The surface this nanobody covers runs along the N-terminal strand of its target and spreads onto neighbouring strands and helices. The target is a ParE-like toxin domain protein of a type II toxin-antitoxin system, from Nitrososphaerota. Every structure here is computed, and every verdict rests on a prediction rather than a measured affinity.

Target sequence: MWQIERTRLFATSYRKLSSELQKKTDDAILTLAKSESPTDLGILKKGKFKGYLAYELGRSYRLIYKVINQQKIILLIVVGDHKSVYGKD

Starting nanobody: QVQLVESGGGLVQTGGSLRLSCAASGRTDDSESVGWFRQAPGKEREFVSSIDGILGTTFYANSVKGRFTISRDNAKNTVYLQMNSLKAEDTAVYYCAARVYDLDPYGRVISEQYWGQGTQVTVSS

Numbering is sequential along each chain, not by an antibody scheme. Substitutions are always in the binder, and each candidate is built on the best design so far and compared with it.

We begin with F59V/L103N/Y106S. In CDR2, F59 grazes the target's M1, W2 and Q3; in CDR3, L103 rests against target I77, while Y106 has no consistent partner. Scored against the starting design, this candidate is predicted to bind worse. It cannot be placed reliably on the target. Lost hydrophobic surface may be responsible, but the three effects cannot be separated.

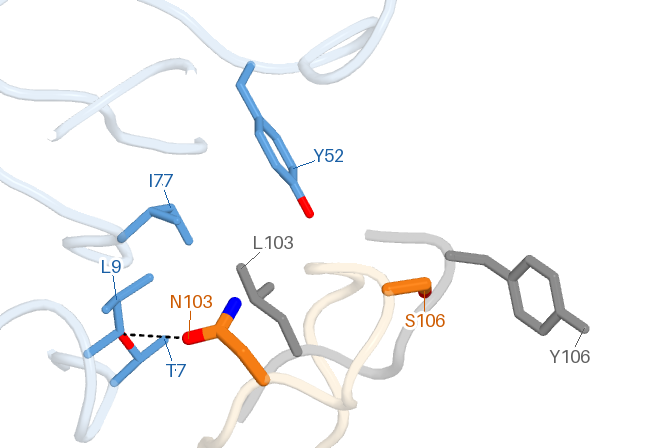
L103N and Y106S near target T7, L9, Y52 and I77, with old side chains gray, new ones orange and target residues blue. These views use one predicted model apiece and draw its polar contacts as dashes; the text follows the consensus of the predictions, so the two can differ.

D102N/L103A/G107D alters three CDR3 residues, which respectively touch target R8, touch I77 and make a backbone hydrogen bond to Y52. Given these substitutions, the model expects greatly diminished binding. No trustworthy complex emerges, though removing a negative charge beside arginine and trimming a leucine are both plausible costs.

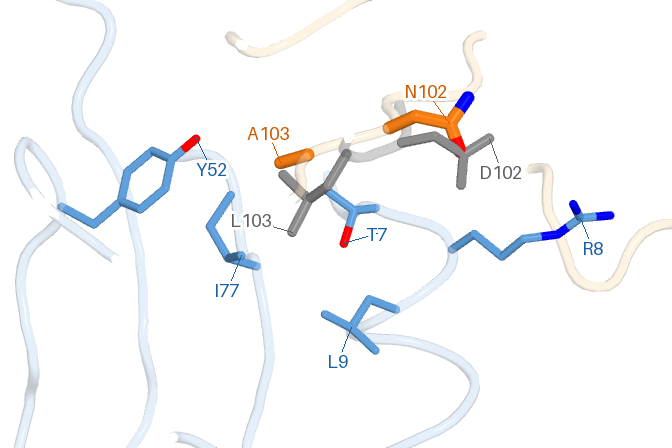
L103A and D102N near target T7, R8, L9, Y52 and I77.

L55W/Y101D reaches into two loops. In CDR2, L55 leans on target I29; in CDR3, Y101 lies across target E5, T7 and L75 and forms a backbone-to-backbone hydrogen bond with R8. Predicted affinity falls far below that of the best design so far, and the docking becomes uncertain. Tryptophan may be too bulky, and aspartate would replace a broad ring with a charge that target E5 could repel.

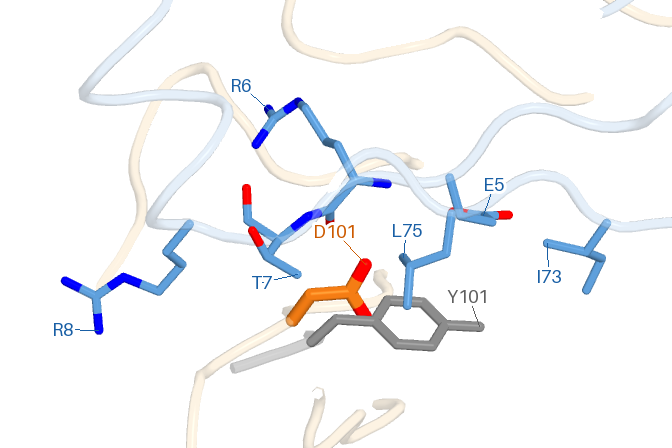
Y101D, laid onto the earlier design's pose, near target E5, T7, R8 and L75.

G107N adds a side chain where glycine offers only its backbone hydrogen bond to target Y52. With this substitution, the modelled association improves. Asparagine keeps that bond and adds another to the backbone of target K48, probably helping to secure CDR3 against the target's loop. G107N is carried forward.

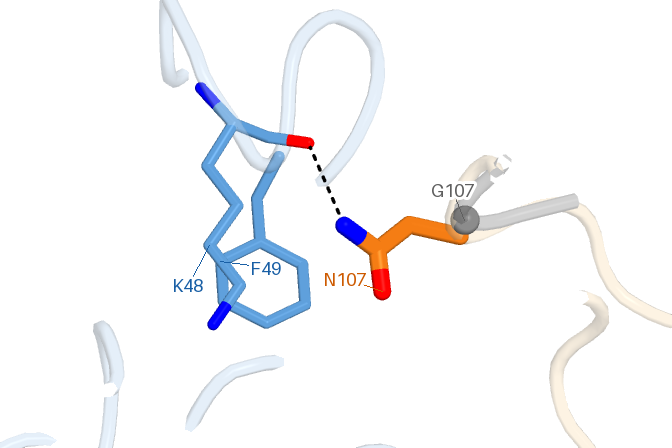
G107N beside target K48 and F49.

Next comes R27L/S33W/D52M. In CDR1, R27 sits near the like charge of target R8 and S33 hydrogen-bonds to target E5; in CDR2, D52 brushes target I4. The predicted grip is far looser than before, with no dependable binding arrangement. Tryptophan in place of a small hydrogen-bonding serine is one suspect among the three.

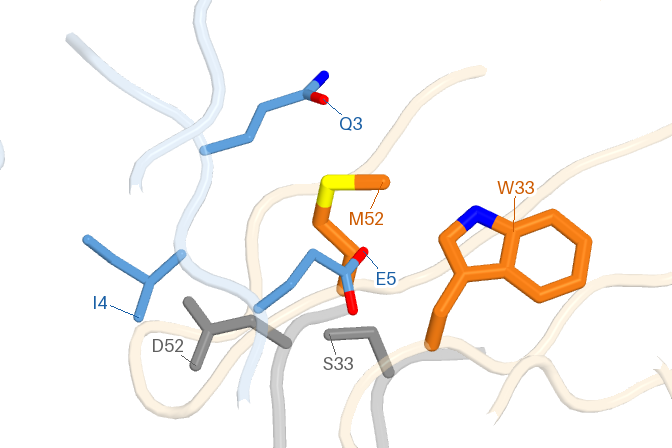
D52M and S33W near target Q3, I4 and E5.

L55N/Y101S changes the leucine now nestled among target I4, I29 and L30, and the tyrosine covering target E5, T7 and L75. This candidate's computed binding is judged far worse. Its position on the target is unresolved; smaller, polar side chains presumably leave both sites poorly covered.

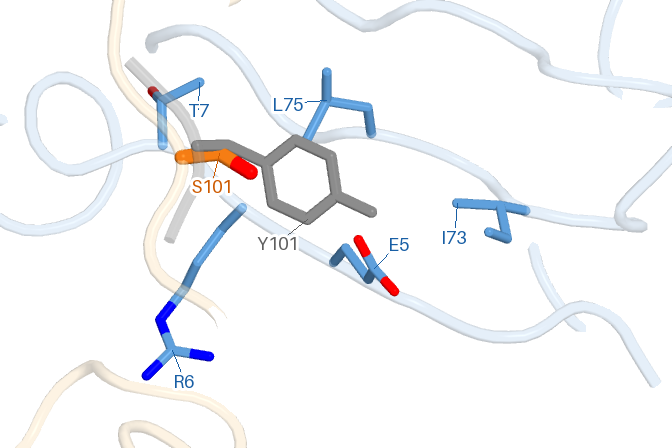
Y101S near target E5, T7, I73 and L75.

D52A shortens the aspartate that just reaches target I4. Given this substitution, the model expects essentially unaltered binding. Alanine meets target Q3 and binder I54 gains a backbone hydrogen bond with I4, but binder I54 and L55 lose target I29, and binder F59 loses Q3. The gains and losses may cancel, and D52 stays.

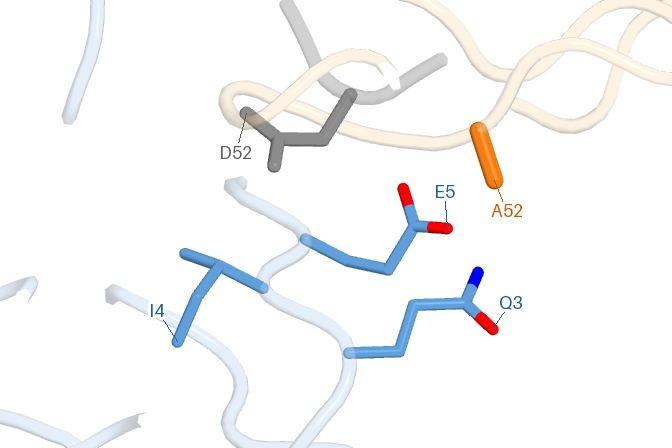
D52A near target Q3, I4 and E5.

R27W/V100D/L103N replaces the arginine near target R8, the CDR3 valine touching R8, and the leucine against target I77. Predicted affinity stands far below that of the best design so far. Without a credible complex the cause is open, although all three candidates that change L103 have fared poorly.

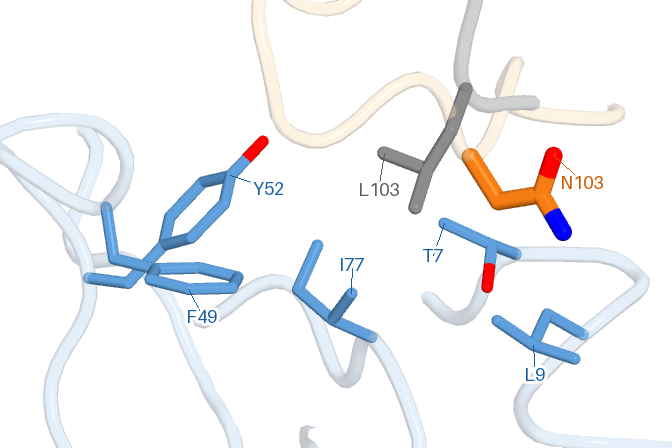
L103N near target T7, L9, F49, Y52 and I77.

T57S/V100L makes two conservative swaps, at a CDR2 threonine skimming target M1 and the valine against target R8. With this pair, the predicted association improves. Serine still only skims M1, and leucine holds no lasting contact, so the contacts do not explain the gain. Both substitutions are carried forward.

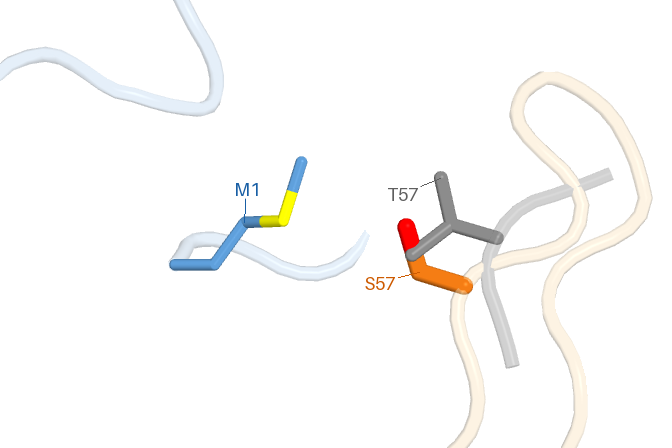
T57S beside target M1.

D30E/L55P changes a CDR1 aspartate with no regular partner and the leucine among target I4, I29 and L30. The modelled grip is looser than before. Glutamate finds no partner either, while proline keeps I4 and L30 but misses I29. Binder I54 also trades target I4 and R6 for Y14, suggesting that the rigid proline reshapes CDR2.

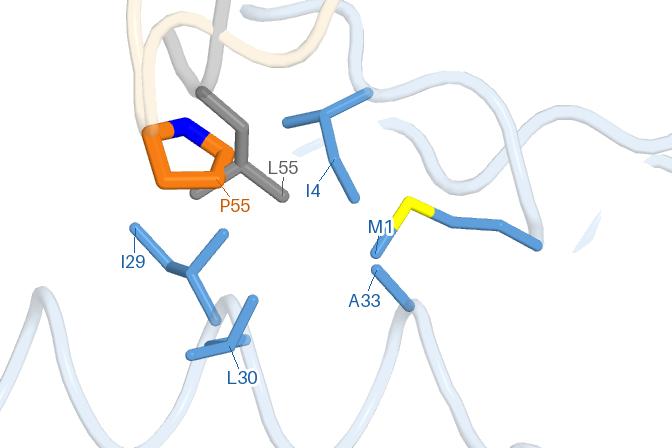
L55P near target I4, I29, L30 and A33.

L55V alone shortens that same leucine at target I4, I29 and L30. Its predicted binding is judged worse. Valine makes only glancing contact with target D26 and I29, and a new contact between binder R27 and target R8 does not compensate. Being hydrophobic is apparently not enough here; reach matters too.

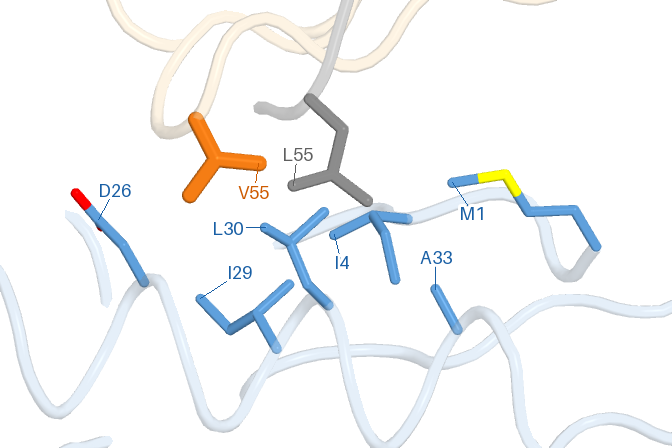
L55V near target I4, D26, I29 and L30.

D52M/L55M puts methionine at the aspartate grazing target Q3 and I4 and at the leucine in the I4, I29 and L30 patch. Given both, the model expects diminished binding. Binder M52 only brushes target Q3 and E5, M55 retains just I4, and I54 loses target I29. Despite new backbone hydrogen bonds elsewhere, flexible methionine may fill this patch less well than branched leucine.

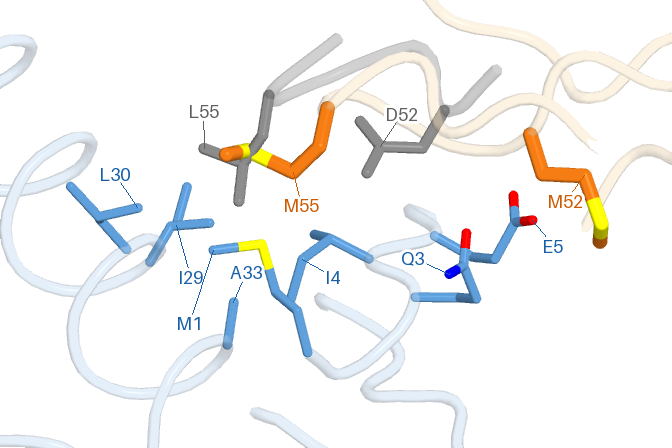
L55M and D52M near target Q3, I4, E5, I29 and L30.

S57Y/F59V/D102S replaces the serine near target M1, the phenylalanine against target Q3, and the aspartate that now forms a salt bridge with target R8. Predicted affinity stands below that of the best design so far. Tyrosine reaches target I4 and A33, valine scarcely meets Q3, and serine only grazes T7. The binder shifts, gaining salt bridges to target R6 and E5 but losing the bridge to R8 and hydrophobic contacts from its I54 and L55, which may matter more.

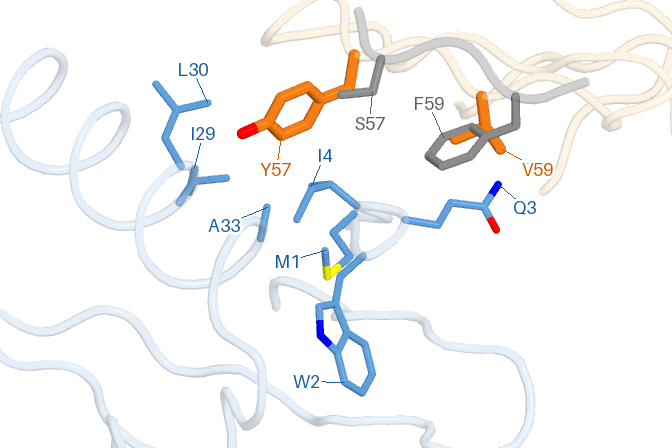
S57Y and F59V near target M1, Q3, I4 and A33.

D102Y changes only the aspartate paired with target R8. With it, the modelled association deteriorates. Tyrosine settles against nothing on the target, so the lost salt bridge is the likely cost, consistent with the poor results of the candidates carrying asparagine or serine here.

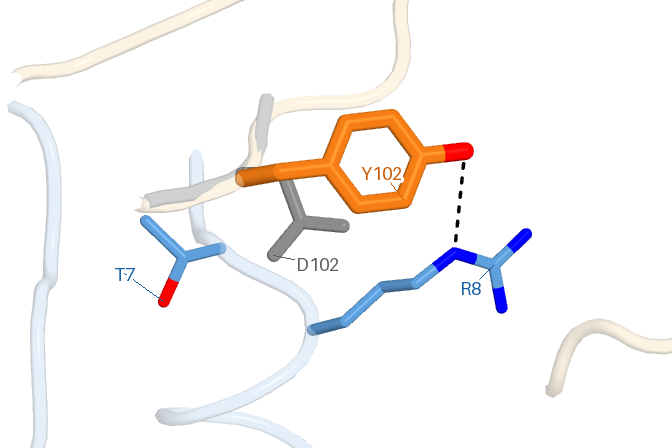
D102Y near target T7 and R8.

L55P/Y101L revisits the leucine at target I4, I29 and L30 and the tyrosine over target E5, T7 and L75. The predicted grip is far looser than before, and no convincing placement is found. Proline at 55 cost less in its earlier pairing, which suggests that leucine is a poor stand-in for the ring at 101.

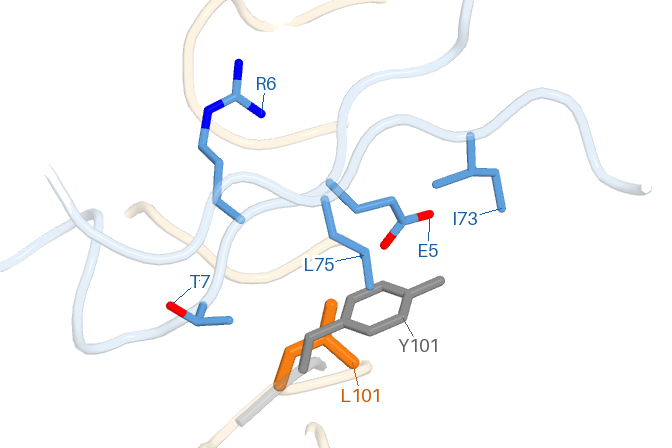
Y101L near target E5, T7, I73 and L75.

R27S/D30G removes two CDR1 charges, neither of which has a stable partner in the best design so far. Its computed binding is judged about equivalent. Neither new residue engages the target, although binder E32 comes to rest against target R6. The old side chains seem to contribute little, and the pair is not kept.

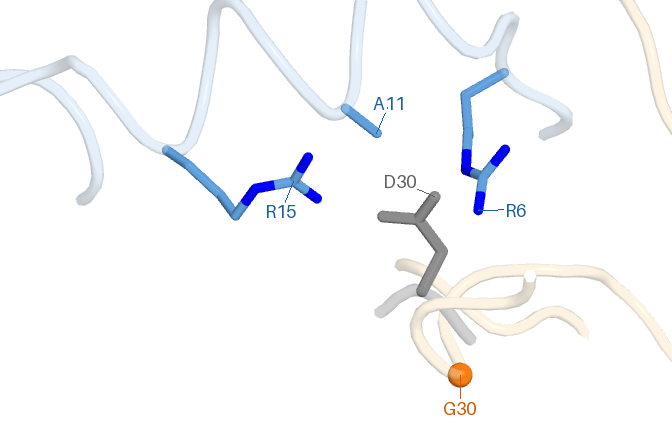
D30G near target R6, A11 and R15.

R27Y/S31D/E32L also lies in CDR1, where R27 is unengaged and S31 and E32 lightly touch target R6. Given these substitutions, the model expects greatly improved binding. Tyrosine hydrogen-bonds to R6 and aspartate forms a salt bridge with it, while leucine has no steady partner. Binder D52 and S57 settle against target I4 and M1, although binder I54 loses target I29 and N107 loses its hydrogen bond to K48. Better complementing the positive R6 probably drives the gain, but no one substitution can be credited. All three are kept.

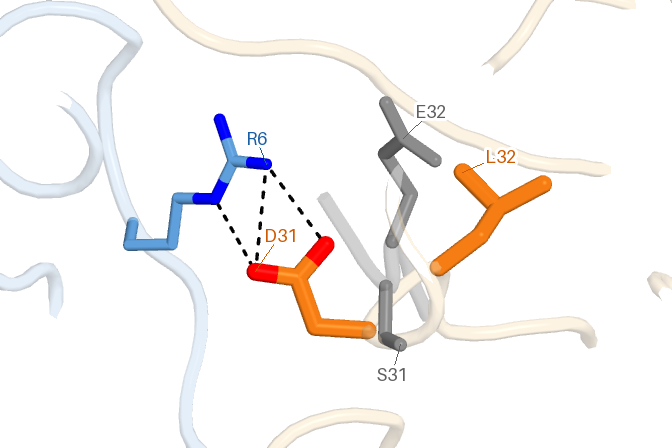
S31D and E32L beside target R6.

This candidate is the best overall, carrying R27Y/S31D/E32L/T57S/V100L/G107N. It is predicted to bind far better than the start, with a confidently modelled interface.

Final nanobody: QVQLVESGGGLVQTGGSLRLSCAASGYTDDDLSVGWFRQAPGKEREFVSSIDGILGSTFYANSVKGRFTISRDNAKNTVYLQMNSLKAEDTAVYYCAARLYDLDPYNRVISEQYWGQGTQVTVSS

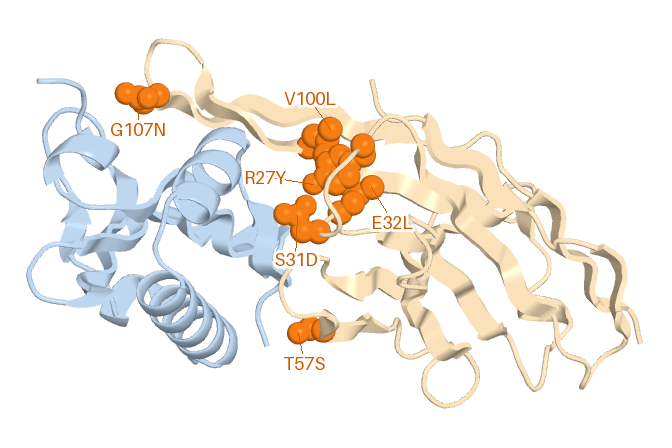
The final complex, with the target pale blue, the binder pale orange and side chains that differ from the start as orange spheres.

For this target, the predictions favor acidic and hydrogen-bonding partners for its arginines. Binder Y27, D29 and D31 surround target R6, with D29 also reaching R15, and binder D102 pairs with R8. Small polar groups suit the edges: binder S33 bonds to target E5, and N107 lies against target K48 and F49 while its backbone holds Y52.

The predictions also favor well-fitted hydrophobic cover: binder L55 in the target's I4, I29 and L30 patch, supported by I54; the F59 ring over target M1 to Q3; the Y101 ring over target E5, T7 and L75; L103 against target T7 and I77; and V109 against target Y52 and L75. Binder positions 30 and 52 appear more forgiving. The clearest things to avoid are shortening L55 and giving up the charge at D102. Replacing S33, F59, Y101 or L103 also looks risky, though each was changed only alongside other residues.